# Nanobody substitutions against a bacterial nuclear transport factor 2 family protein

A helical aspartate was the most distinctive residue of this site on a bacterial nuclear transport factor 2 family protein, meeting both CDR1 and CDR3 of the starting nanobody. All structures and outcomes here were computed rather than measured, with binding judged from modelled interfaces.

Target sequence: MEQNEIIETSKNYPLAFKSMDVSLIDVFFAKNATKTGFMYNYESGSWMDISTVEITEIKNWVTDYNKSDIMPDSEAKVEILDQQDRIAVVKVEMDWAPNRKGCDYLFLVKEDTWLIDKILWQSIL

Starting nanobody: QLQLVESGGGLVQAGGSMRLSCAASRNVLMYLVGWHRQAPGKQRELVAKILGSNTDYADSVKGRFTISRDNTKNTVYLQMNSLKVEDTAVYYCAASFFYSDFAYWGQGTQVTVSS

Structure prediction before any mutation:
């Protein structure tokens, strides 16, 4: 079913970070995918500037984020917000570290399979 | 793997100044980058850190040391002024992604402050 594939693709985004597995980015992300968002700096009490990163940098982040095993074992909450024949929008909510929630809107495209093409995200205070 | 290379160390008179550089092999804007130092027989200590534009310093160097970055060169600097003999140490650059512990370390650069 198309919805099962959309959910599976979307779950592999946080799984790539949890497992530090860049091969999941190669499988489930579109070639020119981008990740754009806002991180909150809890030490300064302020938002960092908006950042946009492309596939190469997304893989670097996947390699680096969970090196200290900071991601909780809690599962991501994955919800299809909208679905058309060739595009979908998925909301992913999860804890990225203890007391550090995030919300990611994943924009998927259907090529041979459903792939993540854009992520728009922010820290949730 | 992110690689960090320190430079700029050497011998300096007490009261003098020195600038250390930490060249990163790729963009570290979203990384916490810190300067640590270790004197012989002492534990390594964090002296300065930067994340984005936000900086923080150990009390022992506050007002004398300044951490900064040049993102076009993927380089983080430590400007050290009013140097004291007790600042003598190997200085290490380290980086972590956001909330993680420092996972990437340079090889270090020796700073020797003579009286």
């Amino acid at each position: 079913m198309e919805q099962n594939e959309i959910i599976e693709t979307s779950k592999n985004y946080p799984l790539a970070f949890k497992s530090m597995d860049v091969s999941l980015i190669d499988v489930f992300f579109a070639k020119n995918a981008t990740k754009t968002g806002f991180m909150y700096n809890y030490e300064s009490g302020s938002w960092m500037d908006i950042s946009t990163v492309e596939i190469t940098e997304i893989k670097n982040w996947v390699t680096d984020y969970n090196k200290s095993d900071i991601m909780p074992d809690s599962e991501a909450k994955v919800e299809i917000l909208d679905q058309q024949d060739r595009i979908a929008v998925v909301k992913v909510e999860m804890d990225w570290a203890p007391n550090r929630k995030g919300c990611d809107y994943l924009f998927l495209v259907k090529e041979d399979t459903w792939l993540i093409d854009k992520i728009l995200w922010q820290s949730i205070l | 793997q992110l690689q960090l290379v320190e430079s700029g160390g050497g011998l300096v008179q007490a009261g003098g100044s020195m600038r250390l550089s930490c060249a990163a092999s790729r963009n570290v804007l979203m990384y916490l980058v810190g300067w640590h130092r270790q004197a012989p027989g002492k534990q390594r200590e964090l002296v300065a850190k930067i994340l984005g534009s936000n900086t923080d310093y150990a009390d022992s160097v506050k007002g004398r040391f300044t951490i900064s970055r040049d993102n076009t060169k993927n380089t983080v600097y430590l400007q050290m002024n009013s140097l004291k003999v007790e600042d003598t140490a190997v200085y290490y650059c380290a980086a972590s992604f956001f909330y993680s512990d420092f996972a990437y370390w340079g090889q270090g650069t020796q700073v020797t402050v003579s009286s």

Numbering runs sequentially along each chain and follows no antibody scheme. The aspartate, target D64, formed a salt bridge with binder R26 and hydrogen bonds with binder Y31 and Y104. Target W61, Y65, M39 and M48 offered nonpolar surface, while target E43 and S44 faced CDR2. Each step was made from, and compared with, the working design, meaning the best so far.

## Step 1: L to W at position 51

Binder L51, in CDR2, rested against target M48. With tryptophan there, the nanobody was predicted to bind far more weakly. The model could not place it reliably, but the indole may have been too large for the space beside that target loop. Leucine stayed.

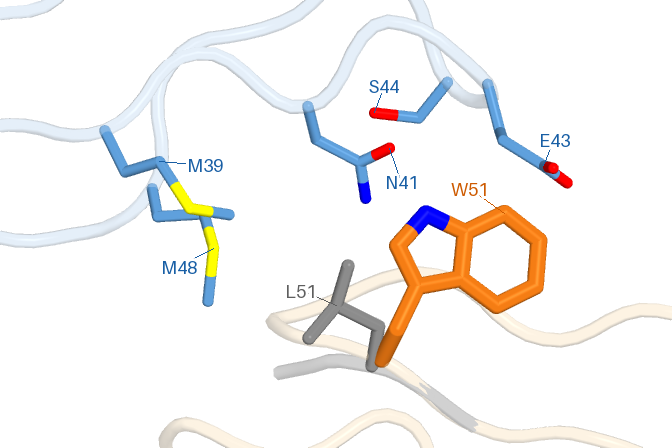
L to W at position 51, overlaid on the earlier pose, with the old side chain gray, the new one orange and target residues including N41 and M48 blue. In every panel, a dashed line is a polar contact in that particular model; the discussion ignores those that don't recur across predictions.

## Step 2: M to W at position 30 and F to N at position 97

Binder M30 touched target M48 and W61, and binder F97 lay against target W61, D64 and Y65. By the model, the variant was much less likely to bind, and it was dropped. No dependable complex emerged. Crowding at 30 and lost nonpolar packing at 97 were both plausible causes.

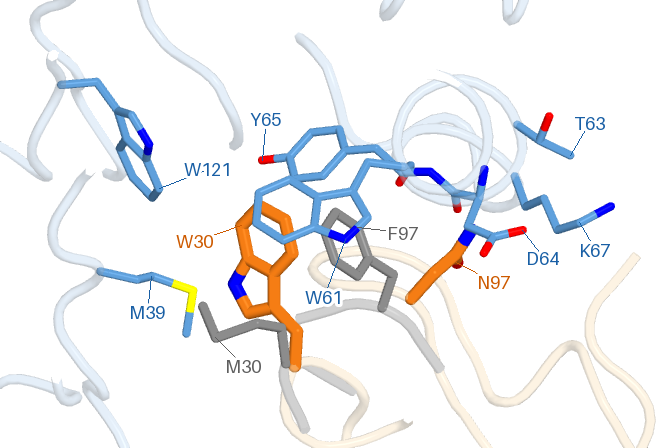
M to W at position 30 and F to N at position 97, overlaid on the earlier pose near target M39, W61, D64 and Y65.

## Step 3: R to S at position 26 and F to R at position 98

Binder R26 touched target N60 and paired with D64, while binder F98 contacted target M39. Predicted binding became far weaker, and neither substitution was kept. The pose was uncertain. Serine could not supply the salt bridge, and arginine brought charge toward a methionine, so either might have been responsible.

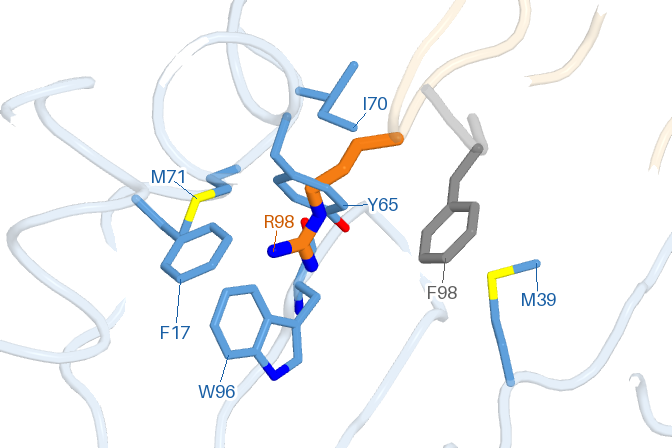
F to R at position 98, overlaid on the earlier pose near target M39, Y65 and I70.

## Step 4: S to P at position 96 and F to M at position 98

Binder S96 had no consistent target contact, whereas F98 leaned on target M39. This pair was far less likely to bind, by the model, and was set aside without a settled pose. Proline restricts the backbone and could have distorted CDR3, though this step alone could not separate the substitutions.

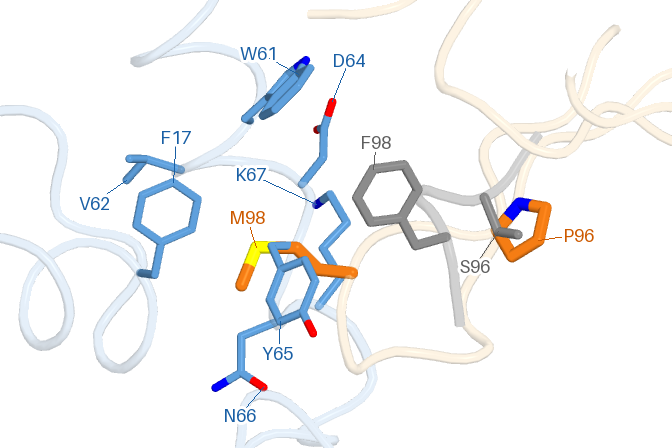
S to P at position 96 and F to M at position 98, overlaid on the earlier pose near target W61, D64 and Y65.

## Step 5: S to L at position 100 and Y to R at position 104

Binder S100 hydrogen-bonded to the backbone of target Y65. Binder Y104 hydrogen-bonded to target D64 and lay against D64 and K67. The variant was predicted to bind much more weakly, so the starting sequence remained the working design. Its contacts could not be read with confidence. Losing the hydroxyls, or placing a positive charge beside target K67, might have contributed.

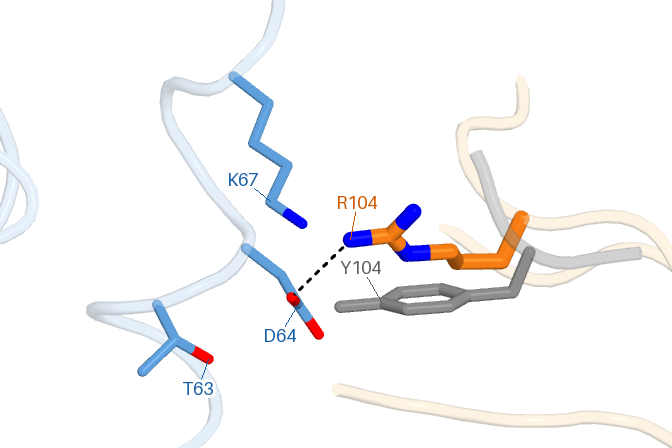
Y to R at position 104, with target T63, D64 and K67.

## Step 6: L to Y at position 32

Binder L32, in CDR1, made no lasting contact with the target. The tyrosine variant was predicted to bind more tightly and became the working design. Y32 touched target E43 and hydrogen-bonded to it. Binder F98 also reached target N41, and binder D56 no longer sat near the like charge of target E43. A longer side chain with a polar tip probably suited this polar edge of the site.

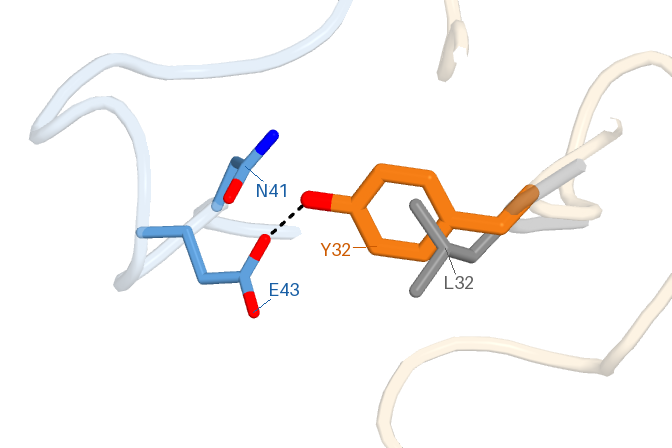
L to Y at position 32, with target N41 and E43.

## Step 7: F to Y at position 97

The ring of binder F97 sat against target W61, D64 and Y65. Adding a hydroxyl made binding far less likely, by the model, and phenylalanine was retained. No trustworthy pose remained to inspect. The space against the helix may have offered the hydroxyl neither room nor a hydrogen-bond partner.

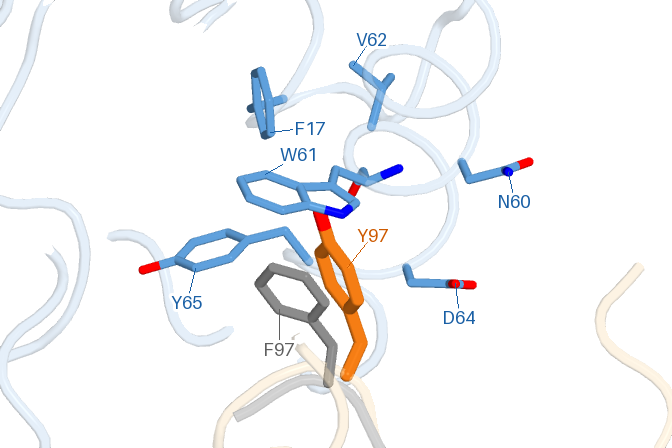
F to Y at position 97, overlaid on the earlier pose near target W61, D64 and Y65.

## Step 8: A to D at position 103

Binder A103 only grazed target K67. Aspartate left predicted binding about the same and was not adopted. D103 formed a salt bridge with target K67, and binder R26 gained one with target E57, but binder S100 and D101 lost their hydrogen bonds to target Y65 and S68, respectively. The gains and losses may have cancelled.

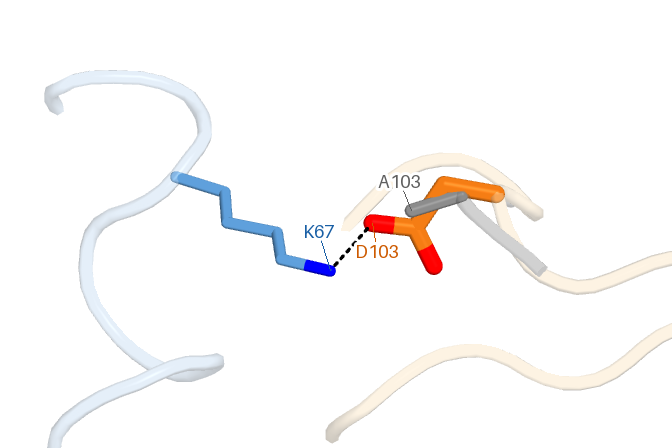
A to D at position 103, with target K67.

## Step 9: R to N at position 26

Binder R26 lay along target N60 and made its salt bridge to D64. With asparagine, the model predicted far weaker binding and found no reliable arrangement. Arginine stayed. Together with step 3, this suggested that the position needed length and positive charge to engage the acidic helix.

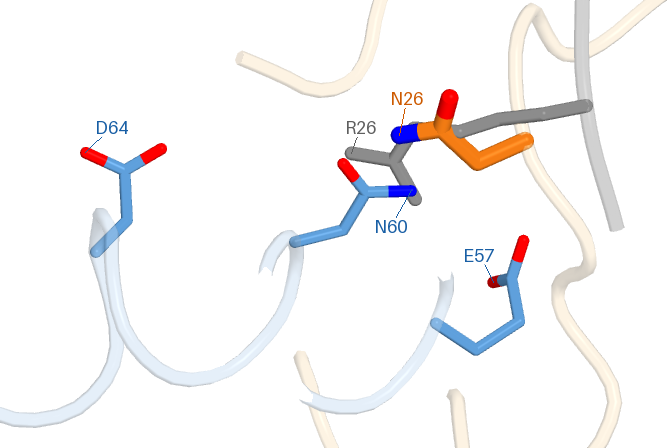
R to N at position 26, with target E57, N60 and D64.

## Step 10: F to Q at position 98

In the working design, binder F98 touched target M39 and N41. The glutamine variant was about as likely to bind, by the model, and was not carried forward. Q98 still met target M39, while binder Y32 stopped packing against target E43. An aromatic ring appeared dispensable at 98.

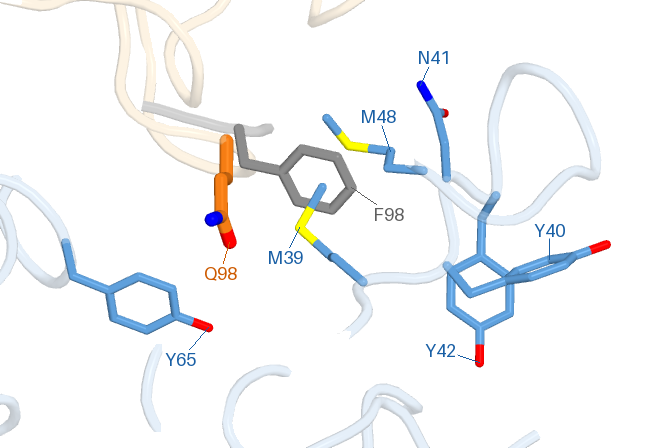
F to Q at position 98, with target M39, N41 and Y65.

## Step 11: N to I at position 27 and Y to F at position 31

Binder N27 touched target E57, and binder Y31 both touched and hydrogen-bonded to target D64. The pair was predicted to bind far more weakly and was discarded. Both substitutions removed polar groups facing acidic residues, but without a credible pose this step could not show which mattered.

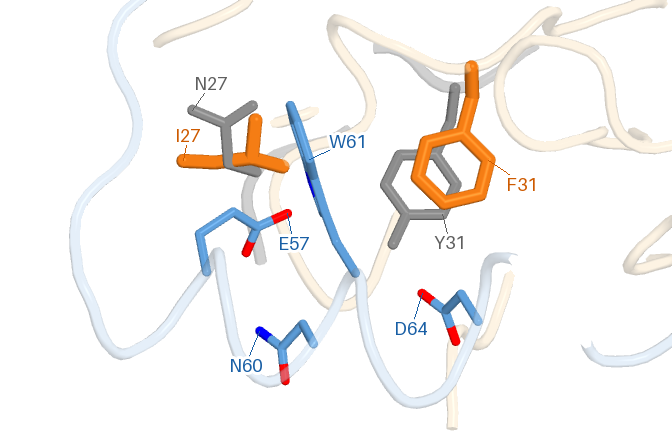
N to I at position 27 and Y to F at position 31, with target E57, N60, W61 and D64.

## Step 12: M to F at position 30 and F to G at position 98

Binder M30 contacted target M39, M48 and W61, while binder F98 met target M39 and N41. Predicted binding hardly moved, and the working design stood. F30 kept the methionine's partners and added target S51, and the G98 backbone hydrogen-bonded to target R100. Binder L51 reached target M39 and N41, and binder Y99 replaced S100 in bonding to the target Y65 backbone. These adjustments may have offset the missing ring at 98.

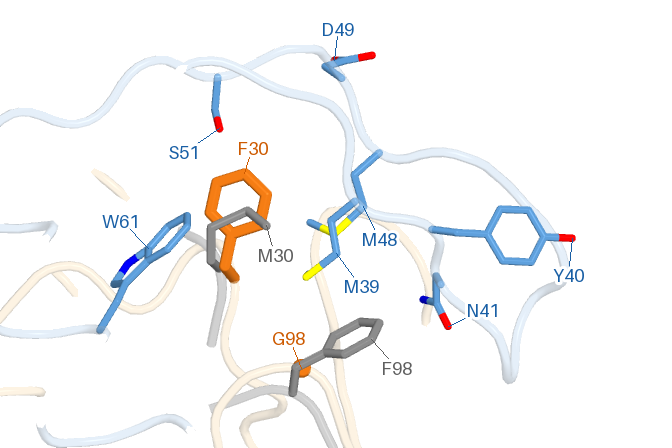
M to F at position 30 and F to G at position 98, with target M39, M48, S51 and W61.

## Step 13: Y to F at position 31

Binder Y31 rested on target D64 and hydrogen-bonded to it. Phenylalanine alone was predicted to bind about as tightly, and tyrosine stayed. F31 preserved the packing without the bond. Binder Y99 gained contact with target A97 and hydrogen bonds to target S123 and the Y40 backbone, while binder S100 lost its bond to target Y65. The hydroxyl seemed optional, which pointed to isoleucine at 27, alone or in combination, as the problem in step 11.

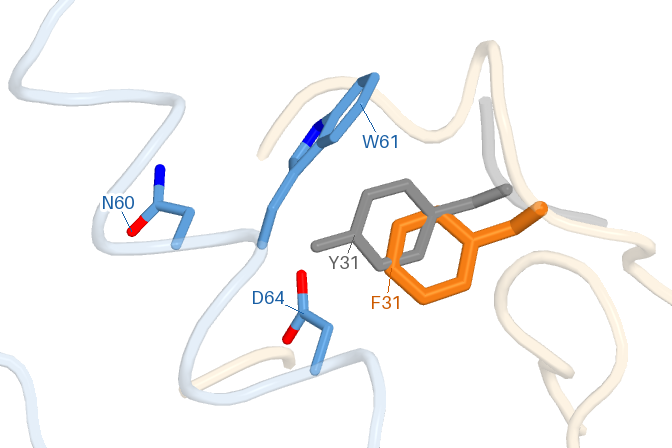
Y to F at position 31, with target N60, W61 and D64.

## Step 14: N to D at position 54 and F to M at position 98

Binder N54 touched and hydrogen-bonded to target S44, and binder F98 lay on target M39 and N41. The model predicted tighter binding, and both substitutions entered the working design.

D54 held on to target S44 and added a hydrogen bond to N41, while M98 contacted target M39 and Y65. Binder Y99 gained target A97, and binder Y32 lost its packing against target E43. The carboxylate may have been a better acceptor, and flexible methionine a better fit, but neither was tested alone. Methionine's acceptance here made proline the likelier culprit in step 4.

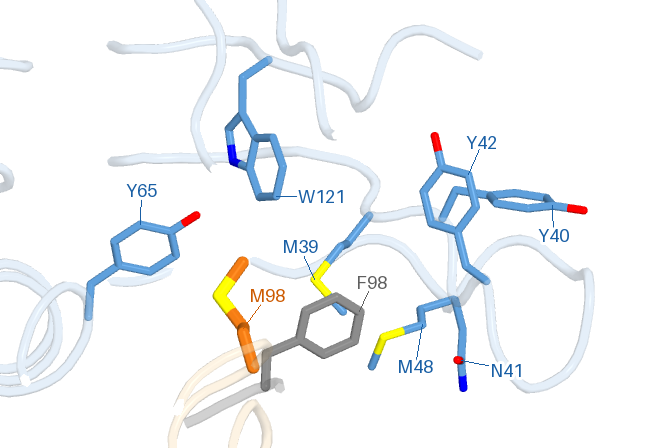
F to M at position 98, with target M39, N41, Y65 and W121.

## Step 15: F to I at position 97

Binder F97 still lay against target W61, D64 and Y65. The isoleucine variant was predicted to bind more weakly and was rejected. I97 touched the same residues, but binder Y99 exchanged target Y65 and I70 for Y42 and W96. Binder D101 lost its backbone bond to target S68, and binder D56 again approached target E43. Branching next to the backbone may have shifted CDR3.

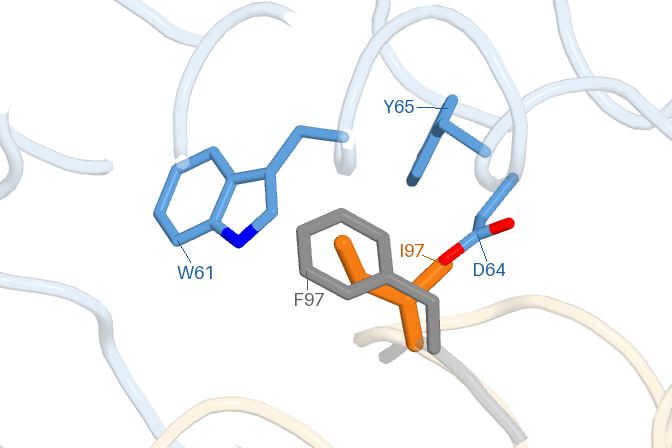
F to I at position 97, with target W61, D64 and Y65.

## Step 16: F to L at position 97

Binder F97, with its contacts to target W61, D64 and Y65, was next replaced by leucine. This variant was predicted to bind more tightly and became the working design. L97 kept those partners, binder Y31 reached target W61, and binder D101 bonded to target S68 through its side chain instead of its backbone. However, binder Y32 lost its hydrogen bond to target E43, and binder D56 came close to that like charge.

The contacts did not clearly explain the gain. Leucine, smaller than phenylalanine and branched farther out than isoleucine, may have settled more easily against the helix.

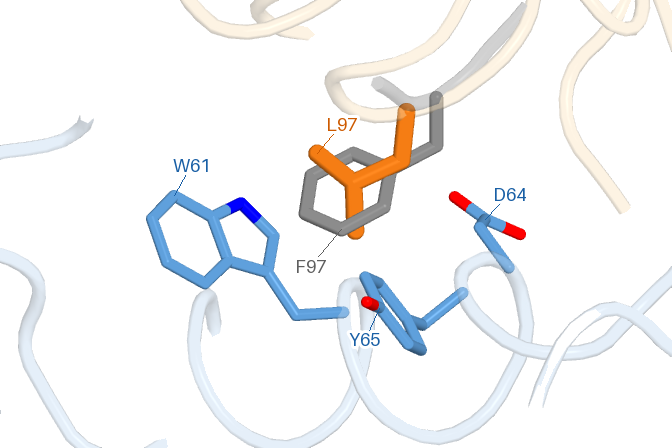
F to L at position 97, with target W61, D64 and Y65.

## Step 17: S to A at position 96

Binder S96 had no regular partner on the target. By the model, the alanine variant was about equally likely to bind, so serine remained. A96 also lacked a stable contact, suggesting that the hydroxyl contributed little.

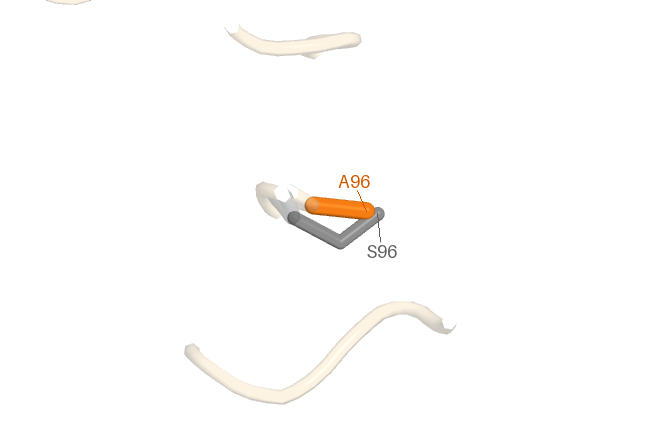
S to A at position 96, with no target residue near enough to be drawn.

## The resulting nanobody

The best design overall came from step 16. It carried L to Y at position 32, N to D at position 54, F to L at position 97 and F to M at position 98. Its interface was modelled with confidence, and it was predicted to bind far more tightly than the start.

Final nanobody: QLQLVESGGGLVQAGGSMRLSCAASRNVLMYYVGWHRQAPGKQRELVAKILGSDTDYADSVKGRFTISRDNTKNTVYLQMNSLKVEDTAVYYCAASLMYSDFAYWGQGTQVTVSS

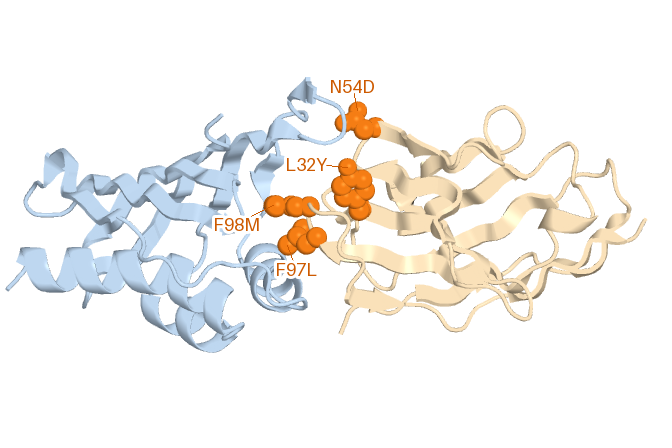
The whole final complex, with the target pale blue, the binder pale orange and side chains that differ from the start as orange spheres.

## What this target wants from a binder

The predictions favored nonpolar packing around target M39, W61 and Y65, supplied by binder M30, L97 and M98, with binder L51 covering target M48. Position 97 was selective: leucine beat phenylalanine, isoleucine did worse, and tyrosine did far worse. Position 98 was more forgiving, tolerating glutamine and, alongside F30, glycine.

Around target D64, they favored arginine at binder position 26 and accepted either tyrosine or phenylalanine at 31. Binder N27, S100 and Y104 looked worth preserving, although each was changed only in a pair. At the polar edge, the preferred design used hydrogen-bonding side chains, with binder Y32 and D54 both finally engaging target N41, and D54 also holding target S44.

The predictions argued against tryptophan at 51, a short neutral residue at 26 and, less directly, proline at 96 and isoleucine at 27. An added salt bridge to target K67, which came with lost CDR3 hydrogen bonds, brought no predicted advantage.